Student: The binder covers a surface of thiamine-phosphate synthase from Bacteroidota that spans the enzyme's N-terminus, its C-terminal helix and neighbouring loops.

The target sequence is: MISKIQYISQPDSRGSHITNVQKALDAGCTWIQLRIKNKPLDWVYREAESAKVLCKSYQSRLIINDFIQLAKDLDSDGVHLGLQDGSVTVAREILGWDKIIGGTANTFDDVVKRSGEQVDYIGLGPYAFTQTKEKLSPILGLLSYEQILAQMKVSGINIPIIAIGGIQIKDMRALSKLGIYGFAISGLLNSLSNPEDIFGMLLKQ

The starting design, an 81-residue minibinder, is: MTQEEYLARLDRLMENGTPEEMKEAADAMLRHMKREKFAARAAGDTEKANEALAIMNRVDDLWLLYGYLKALERKRKEGRQ

Backbone model:
């Protein structure tokens, strides 16, 4: 249903997400989150339709950030909801059990909340500083990830954790050893000469 | 099919399967296991739901391999000029 690498889309210099989504798909990513902020809803719908066509042609999964009704109308593979976005319960009612619902968490208390909502994965972050988001919650770092994962184990919470926010290649091995399930990346993938090497590296672990 | 049998099949596909075999097997298993997980959760059977989840997580590893192999194929085609 999910993957070890989620690509979270960024706009290019013209405001479109499609070129960057295509680059991620070409690199071997099979799990795309379309994250569009500060655009009119009809623009978001048109861009998402293009992203759906593109992802389908690569047999890749498409997750819509925030917009539950768009995910339903598009028949996307699911939705990702931040802490200030719509209700997971409402999203499950609209989308059904066959769709992926992910939830953001910044603290262990958020992880417990998402567990109670029965999300399919938790995006836990930010790991480190990044300019990808307009607003950045307090940085966690490796020690906080270790503490949160230990608390999850004691509490019997086994929902997949996707690490997000400022992830670099050098961080992935240490985070994997702590037991995180995978990584959400954006600009990192676009900056590499051979972005497929991330996937080869993770398969060796 | 038991949990052990599913996992063994997935391991054989990871070692010896073609991308097409991986895709075919992954699609079928994922659909079946998500249905099983859903039914087990509705019945309050956490052990069975966790077994289905473990299989789904291994299918995700197969999808990672699939994506990587397809990317290498695309890169080879682009490099042949």
């Amino acid at each position: 249903m999910i993957s070890k690498i989620q690509y979270i889309s960024q706009p290019d210099s013209r405001g479109s997400h499609i070129t960057n989504v295509q680059k991620a798909l070409d690199a071997g990513c099979t799990w795309i989150q379309l994250r569009i902020k500060n655009k009119p809803l009809d623009w978001v719908y048109r861009e998402a339709e293009s992203a759906k066509v593109l992802c389908k042609s690569y047999q890749s999964r498409l997750i819509i950030n925030d917009f539950i009704q768009l995910a339903k109308d598009l028949d996307s593979d699911g939705v990702h909801l931040g802490l200030q976005d719509g209700s997971v319960t409402v999203a499950r009612e609209i989308l059904g059990w066959d769709k992926i619902i992910g939830g953001t968490a910044n603290t262990f208390d958020d992880v417990v909340k998402r567990s109670g909502e029965q999300v399919d994965y938790i995006g836990l972050g930010p790991y480190a500083f990044t300019q990808t988001k307009e607003k950045l919650s307090p940085i966690l770092g490796l020690l906080s990830y270790e503490q949160i994962l230990a608390q999850m184990k004691v509490s019997g919470i086994n929902i997949p954790i996707i690490a997000i926010g400022g992830i670099q290649i050098k961080d992935m091995r240490a985070l994997s050893k702590l037991g995180i399930y995978g990584f959400a990346i954006s600009g990192l993938l676009n900056s590499l000469s051979n972005p497929e090497d991330i996937f080869g590296m993770l398969l060796k672990q | 099919m038991t949990q052990e049998e599913y996992l063994a099949r997935l391991d054989r596909l990871m070692e010896n399967g073609t991308p097409e075999e991986m895709k075919e097997a992954a699609d079928a298993m994922l659909r079946h296991m998500k249905r099983e997980k859903f039914a087990a959760r509705a019945a309050g059977d956490t052990e069975k739901a966790n077994e289905a989840l473990a299989i789904m997580n291994r299918v995700d590893d197969l999808w990672l391999l699939y994506g990587y192999l397809k990317a290498l194929e695309r890169k080879r085609k682009e490099g042949r000029q």

How are its mutants judged?

Tutor: Every structure and every change in binding here is a computer prediction, with no laboratory measurement behind it. Each mutant is compared with the parent sequence, the best design so far.

Student: On the binder's third helix, D60 touches target I2 and hydrogen-bonds to Y181 and the backbone of M1 and I2. What does D to N at position 60 do?

Tutor: It is predicted to strengthen binding and enters the parent sequence. N60 keeps only the packing and backbone bond with I2, while binder R31, R35 and L53 gain contacts. A neutral amide may be easier to bury here than a charge.

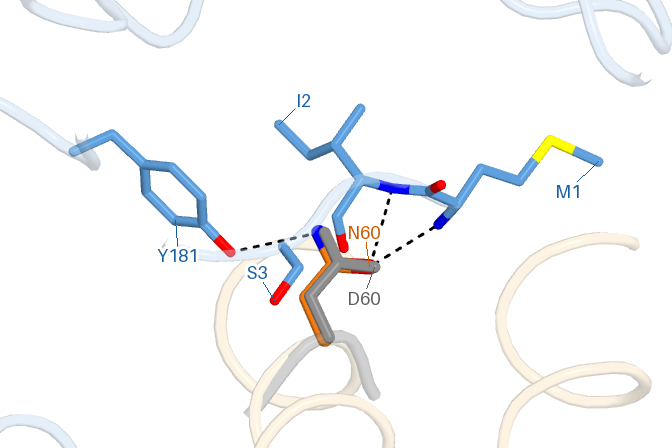
D to N at position 60, with the old side chain gray, the new one orange, and target M1, I2, S3 and Y181 blue. Throughout, dashed lines are the polar contacts of just the one model drawn; a bond that most other predictions lack is treated as absent in the text.

Student: Binder R74 pairs with target D26, lies against Y58 and bonds to the backbone of L25 and D26. What about R to H at position 74?

Tutor: That swap is expected to hurt. H74 makes no lasting contact, probably because it lacks arginine's reach and dependable positive charge.

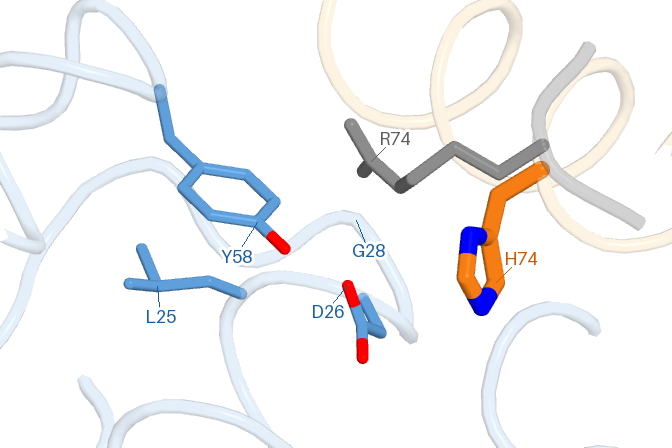
R to H at position 74, near target L25, D26 and Y58.

Student: Suppose R to H at position 35 comes with L to V at position 64. R35, on the second helix, rests on target W97, and L64 on K4, F199, L202 and L203.

Tutor: Predicted binding is far weaker. H35 leaves W97, and V64 loses F199 and L202. Valine may be too short for this hydrophobic patch, though either swap could be responsible.

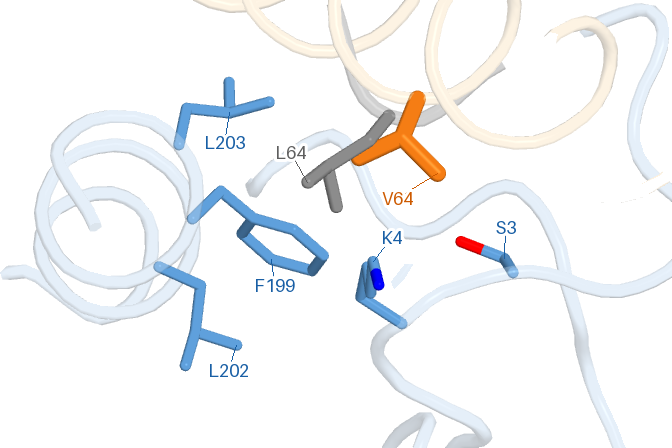
L to V at position 64, facing target K4, F199, L202 and L203.

Student: Binder Y68 lies along the target's C-terminal helix, over E196, F199, G200 and L203. How does Y to H at position 68 fare?

Tutor: It is expected to hurt badly. H68 keeps those neighbours except E196, and binder L64 slips off L202. The smaller, more polar ring probably covers this helix less well.

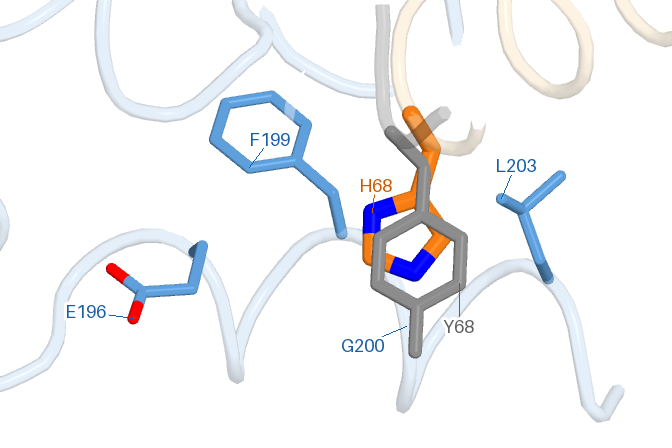
Y to H at position 68, beside target E196, F199, G200 and L203.

Student: Take N to V at position 60 with D to Q at position 61. N60 bonds to target I2, while D61 only grazes K4 and L203.

Tutor: Together they are predicted to weaken binding greatly. This mutant cannot be placed reliably on the target, so its contacts are unknown. Valine's side chain cannot hydrogen-bond, which may matter, but the swaps cannot be judged separately.

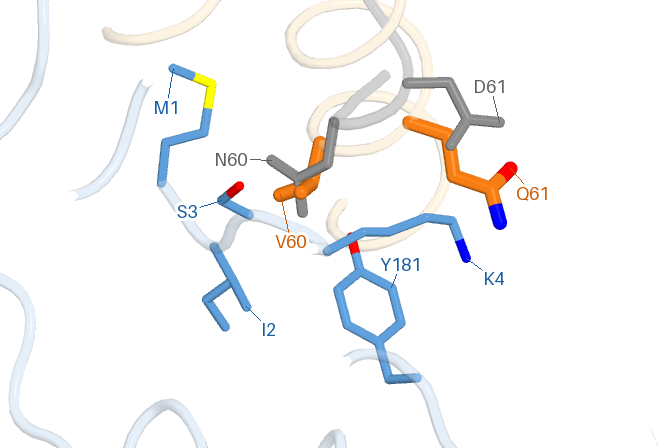
N to V at position 60 and D to Q at position 61, with target I2, K4 and Y181.

Student: Binder Y66 leans on target T30 and Q59. What follows from Y to N at position 66?

Tutor: Expected binding is about unchanged, and the parent sequence stays. N66 has no stable partner, suggesting that the ring's contacts contribute little.

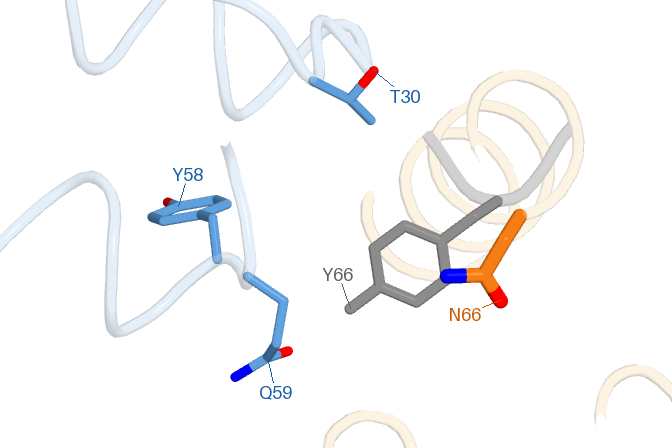
Y to N at position 66, near target T30, Y58 and Q59.

Student: And N to S at position 60, where asparagine both touches target I2 and bonds to its backbone?

Tutor: Binding is predicted to weaken sharply. Serine keeps that bond and adds one to Y181, but no longer packs against I2, and binder N57 loses its backbone bond to Y181. Filling the site seems to matter alongside hydrogen bonding.

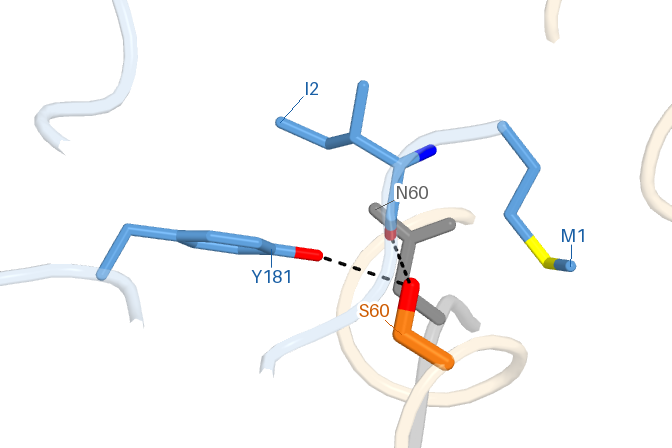
N to S at position 60, among target M1, I2 and Y181.

Student: What about L to M at position 64, replacing the leucine against target K4, F199, L202 and L203?

Tutor: This is expected to help, and it is carried forward. Methionine touches the same residues, so the contacts alone don't explain the gain. Its longer, flexible chain may fit the patch more closely.

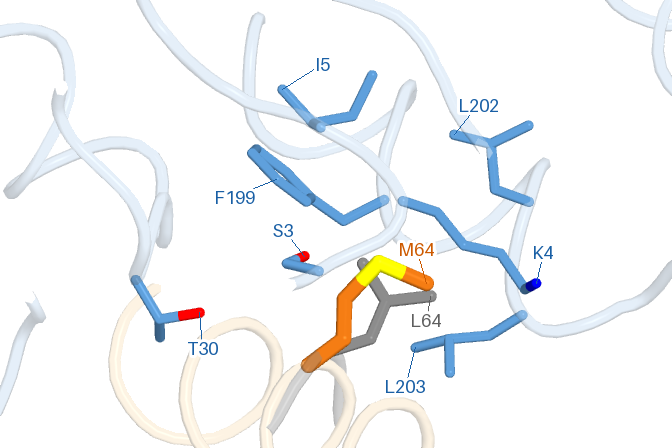
L to M at position 64, facing target K4, F199, L202 and L203.

Student: Consider R to Q at position 35 plus L to F at position 72. R35 sits on target W97, and L72 just brushes E196.

Tutor: The pair is expected to hurt. Q35 still meets W97, F72 finds no steady contact, and binder Y68 loses E196. The bulky ring might disturb Y68, though neither swap is tested alone.

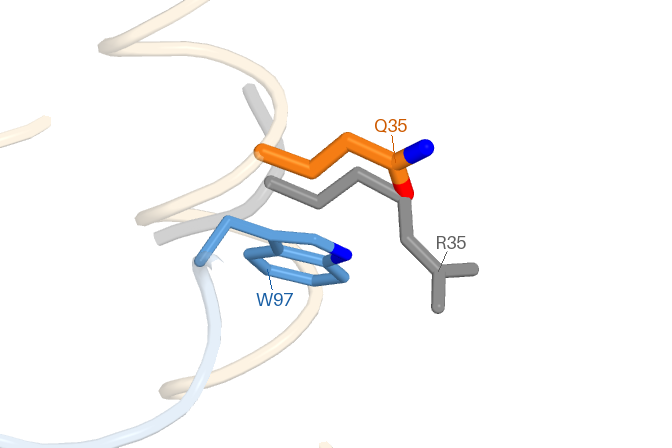
R to Q at position 35, beside target W97.

Student: Binder F38 also lies on target W97, and Y66 touches Q59. What of F to R at position 38 with Y to M at position 66?

Tutor: The prediction is weaker binding. R38 stays on W97, M66 hardly reaches the target, and binder K34 loses W97 and its salt bridge to D120. That rearrangement might be the cost.

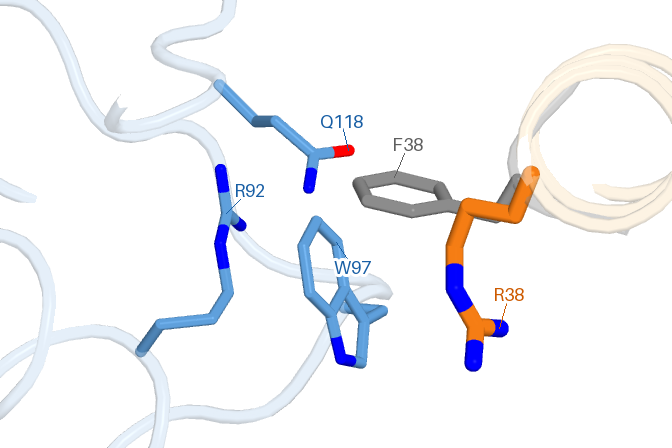
F to R at position 38, near target R92, W97 and Q118.

Student: Now combine L to G at position 30 with F to R at position 38. The old residues contact target M1 and W97, respectively.

Tutor: Predicted binding holds about level, so neither is adopted. G30 only skims M1, R38 keeps W97, and binder R41 gains Q118. Losses and gains may cancel.

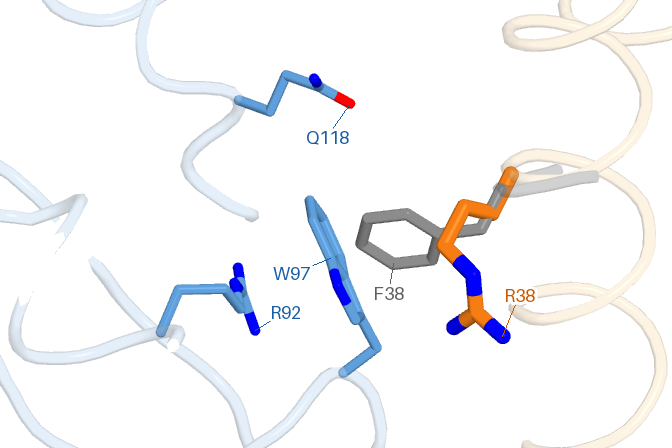
F to R at position 38, with target R92, W97 and Q118.

Student: What if L to G at position 30 accompanies R to Q at position 41? L30 rests on target M1, and R41 scarcely meets Q118.

Tutor: This mutant is predicted to strengthen binding and becomes the parent sequence. G30 lets go of M1 and Q41 remains marginal, but binder A26 and V59 now touch M1, and W63 hydrogen-bonds to target T30. The surfaces may settle closer, though neither swap can take sole credit.

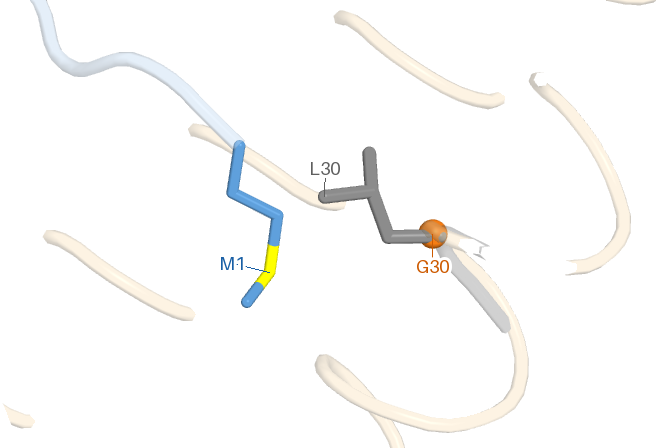
L to G at position 30, next to target M1.

Student: Binder N60 now bonds to target Y181 as well as I2. How does N to K at position 60 do?

Tutor: A large loss of binding is predicted. Lysine lies against Y181 but gives up both bonds. It is probably too long for the site, and its charge costly to bury.

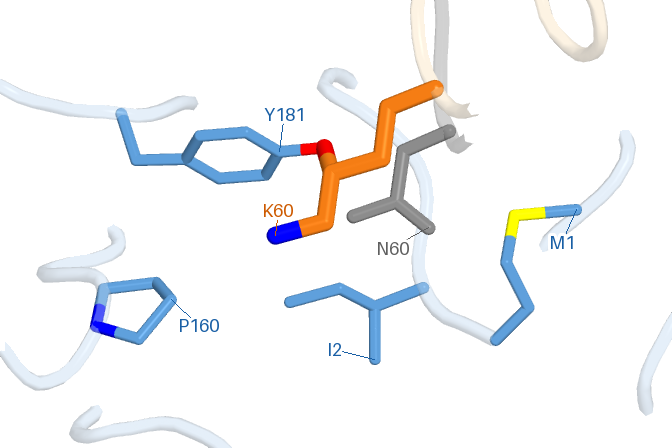
N to K at position 60, among target M1, I2, P160 and Y181.

Student: Binder G67 makes only faint contact with target G28 and T30. What happens with G to Y at position 67?

Tutor: It is expected to hurt severely. Y67 meets T30 and Q59 and bonds to the Q59 backbone, yet the binder's second helix loses contacts with M1, R61 and W97. The ring may wedge the proteins apart.

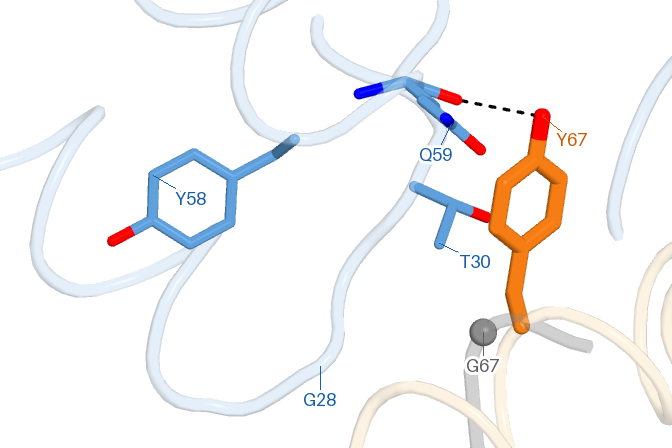
G to Y at position 67, near target G28, T30 and Q59.

Student: And G to P at position 67, replacing that same lightly touching glycine?

Tutor: That too is predicted to weaken binding greatly. Proline presses on target G28 and T30, while binder W63 loses its bond to T30 and A26 leaves M1. Crowding could explain both swaps here, and proline may also distort the helix.

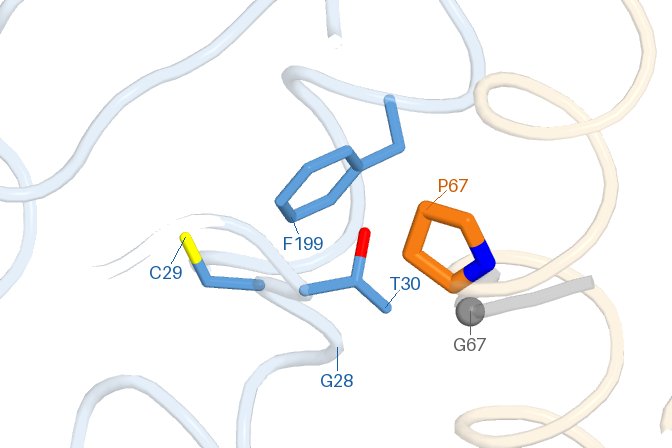
G to P at position 67, near target G28, C29 and T30.

Student: Which design is best overall?

Tutor: The one carrying N60, M64, G30 and Q41, which is predicted to bind far better than the start.

Its sequence is: MTQEEYLARLDRLMENGTPEEMKEAADAMGRHMKREKFAAQAAGDTEKANEALAIMNRVNDLWMLYGYLKALERKRKEGRQ

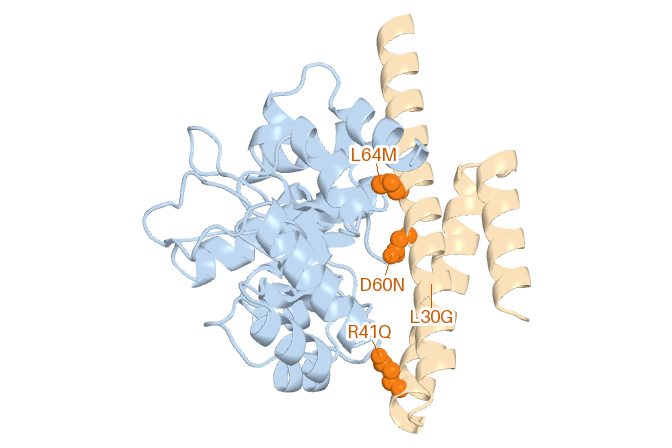
The final complex, with the target pale blue, the binder pale orange and side chains that differ from the start as orange spheres.

Student: What does this target want from a binder?

Tutor: The predictions favor an interface carried by the binder's third helix. Position 60 does best with a neutral amide that packs against target I2 and bonds to its backbone. The target's C-terminal helix suits a long hydrophobic side chain at 64 and a large aromatic one at 68, while D26 suits arginine at 74. Position 66 looks more tolerant. On the second helix, which covers target M1 and W97, G30 and Q41 are favored as a pair. The predictions argue against charged or undersized residues at 60, histidine at 68 or 74, and bulk or proline in place of G67.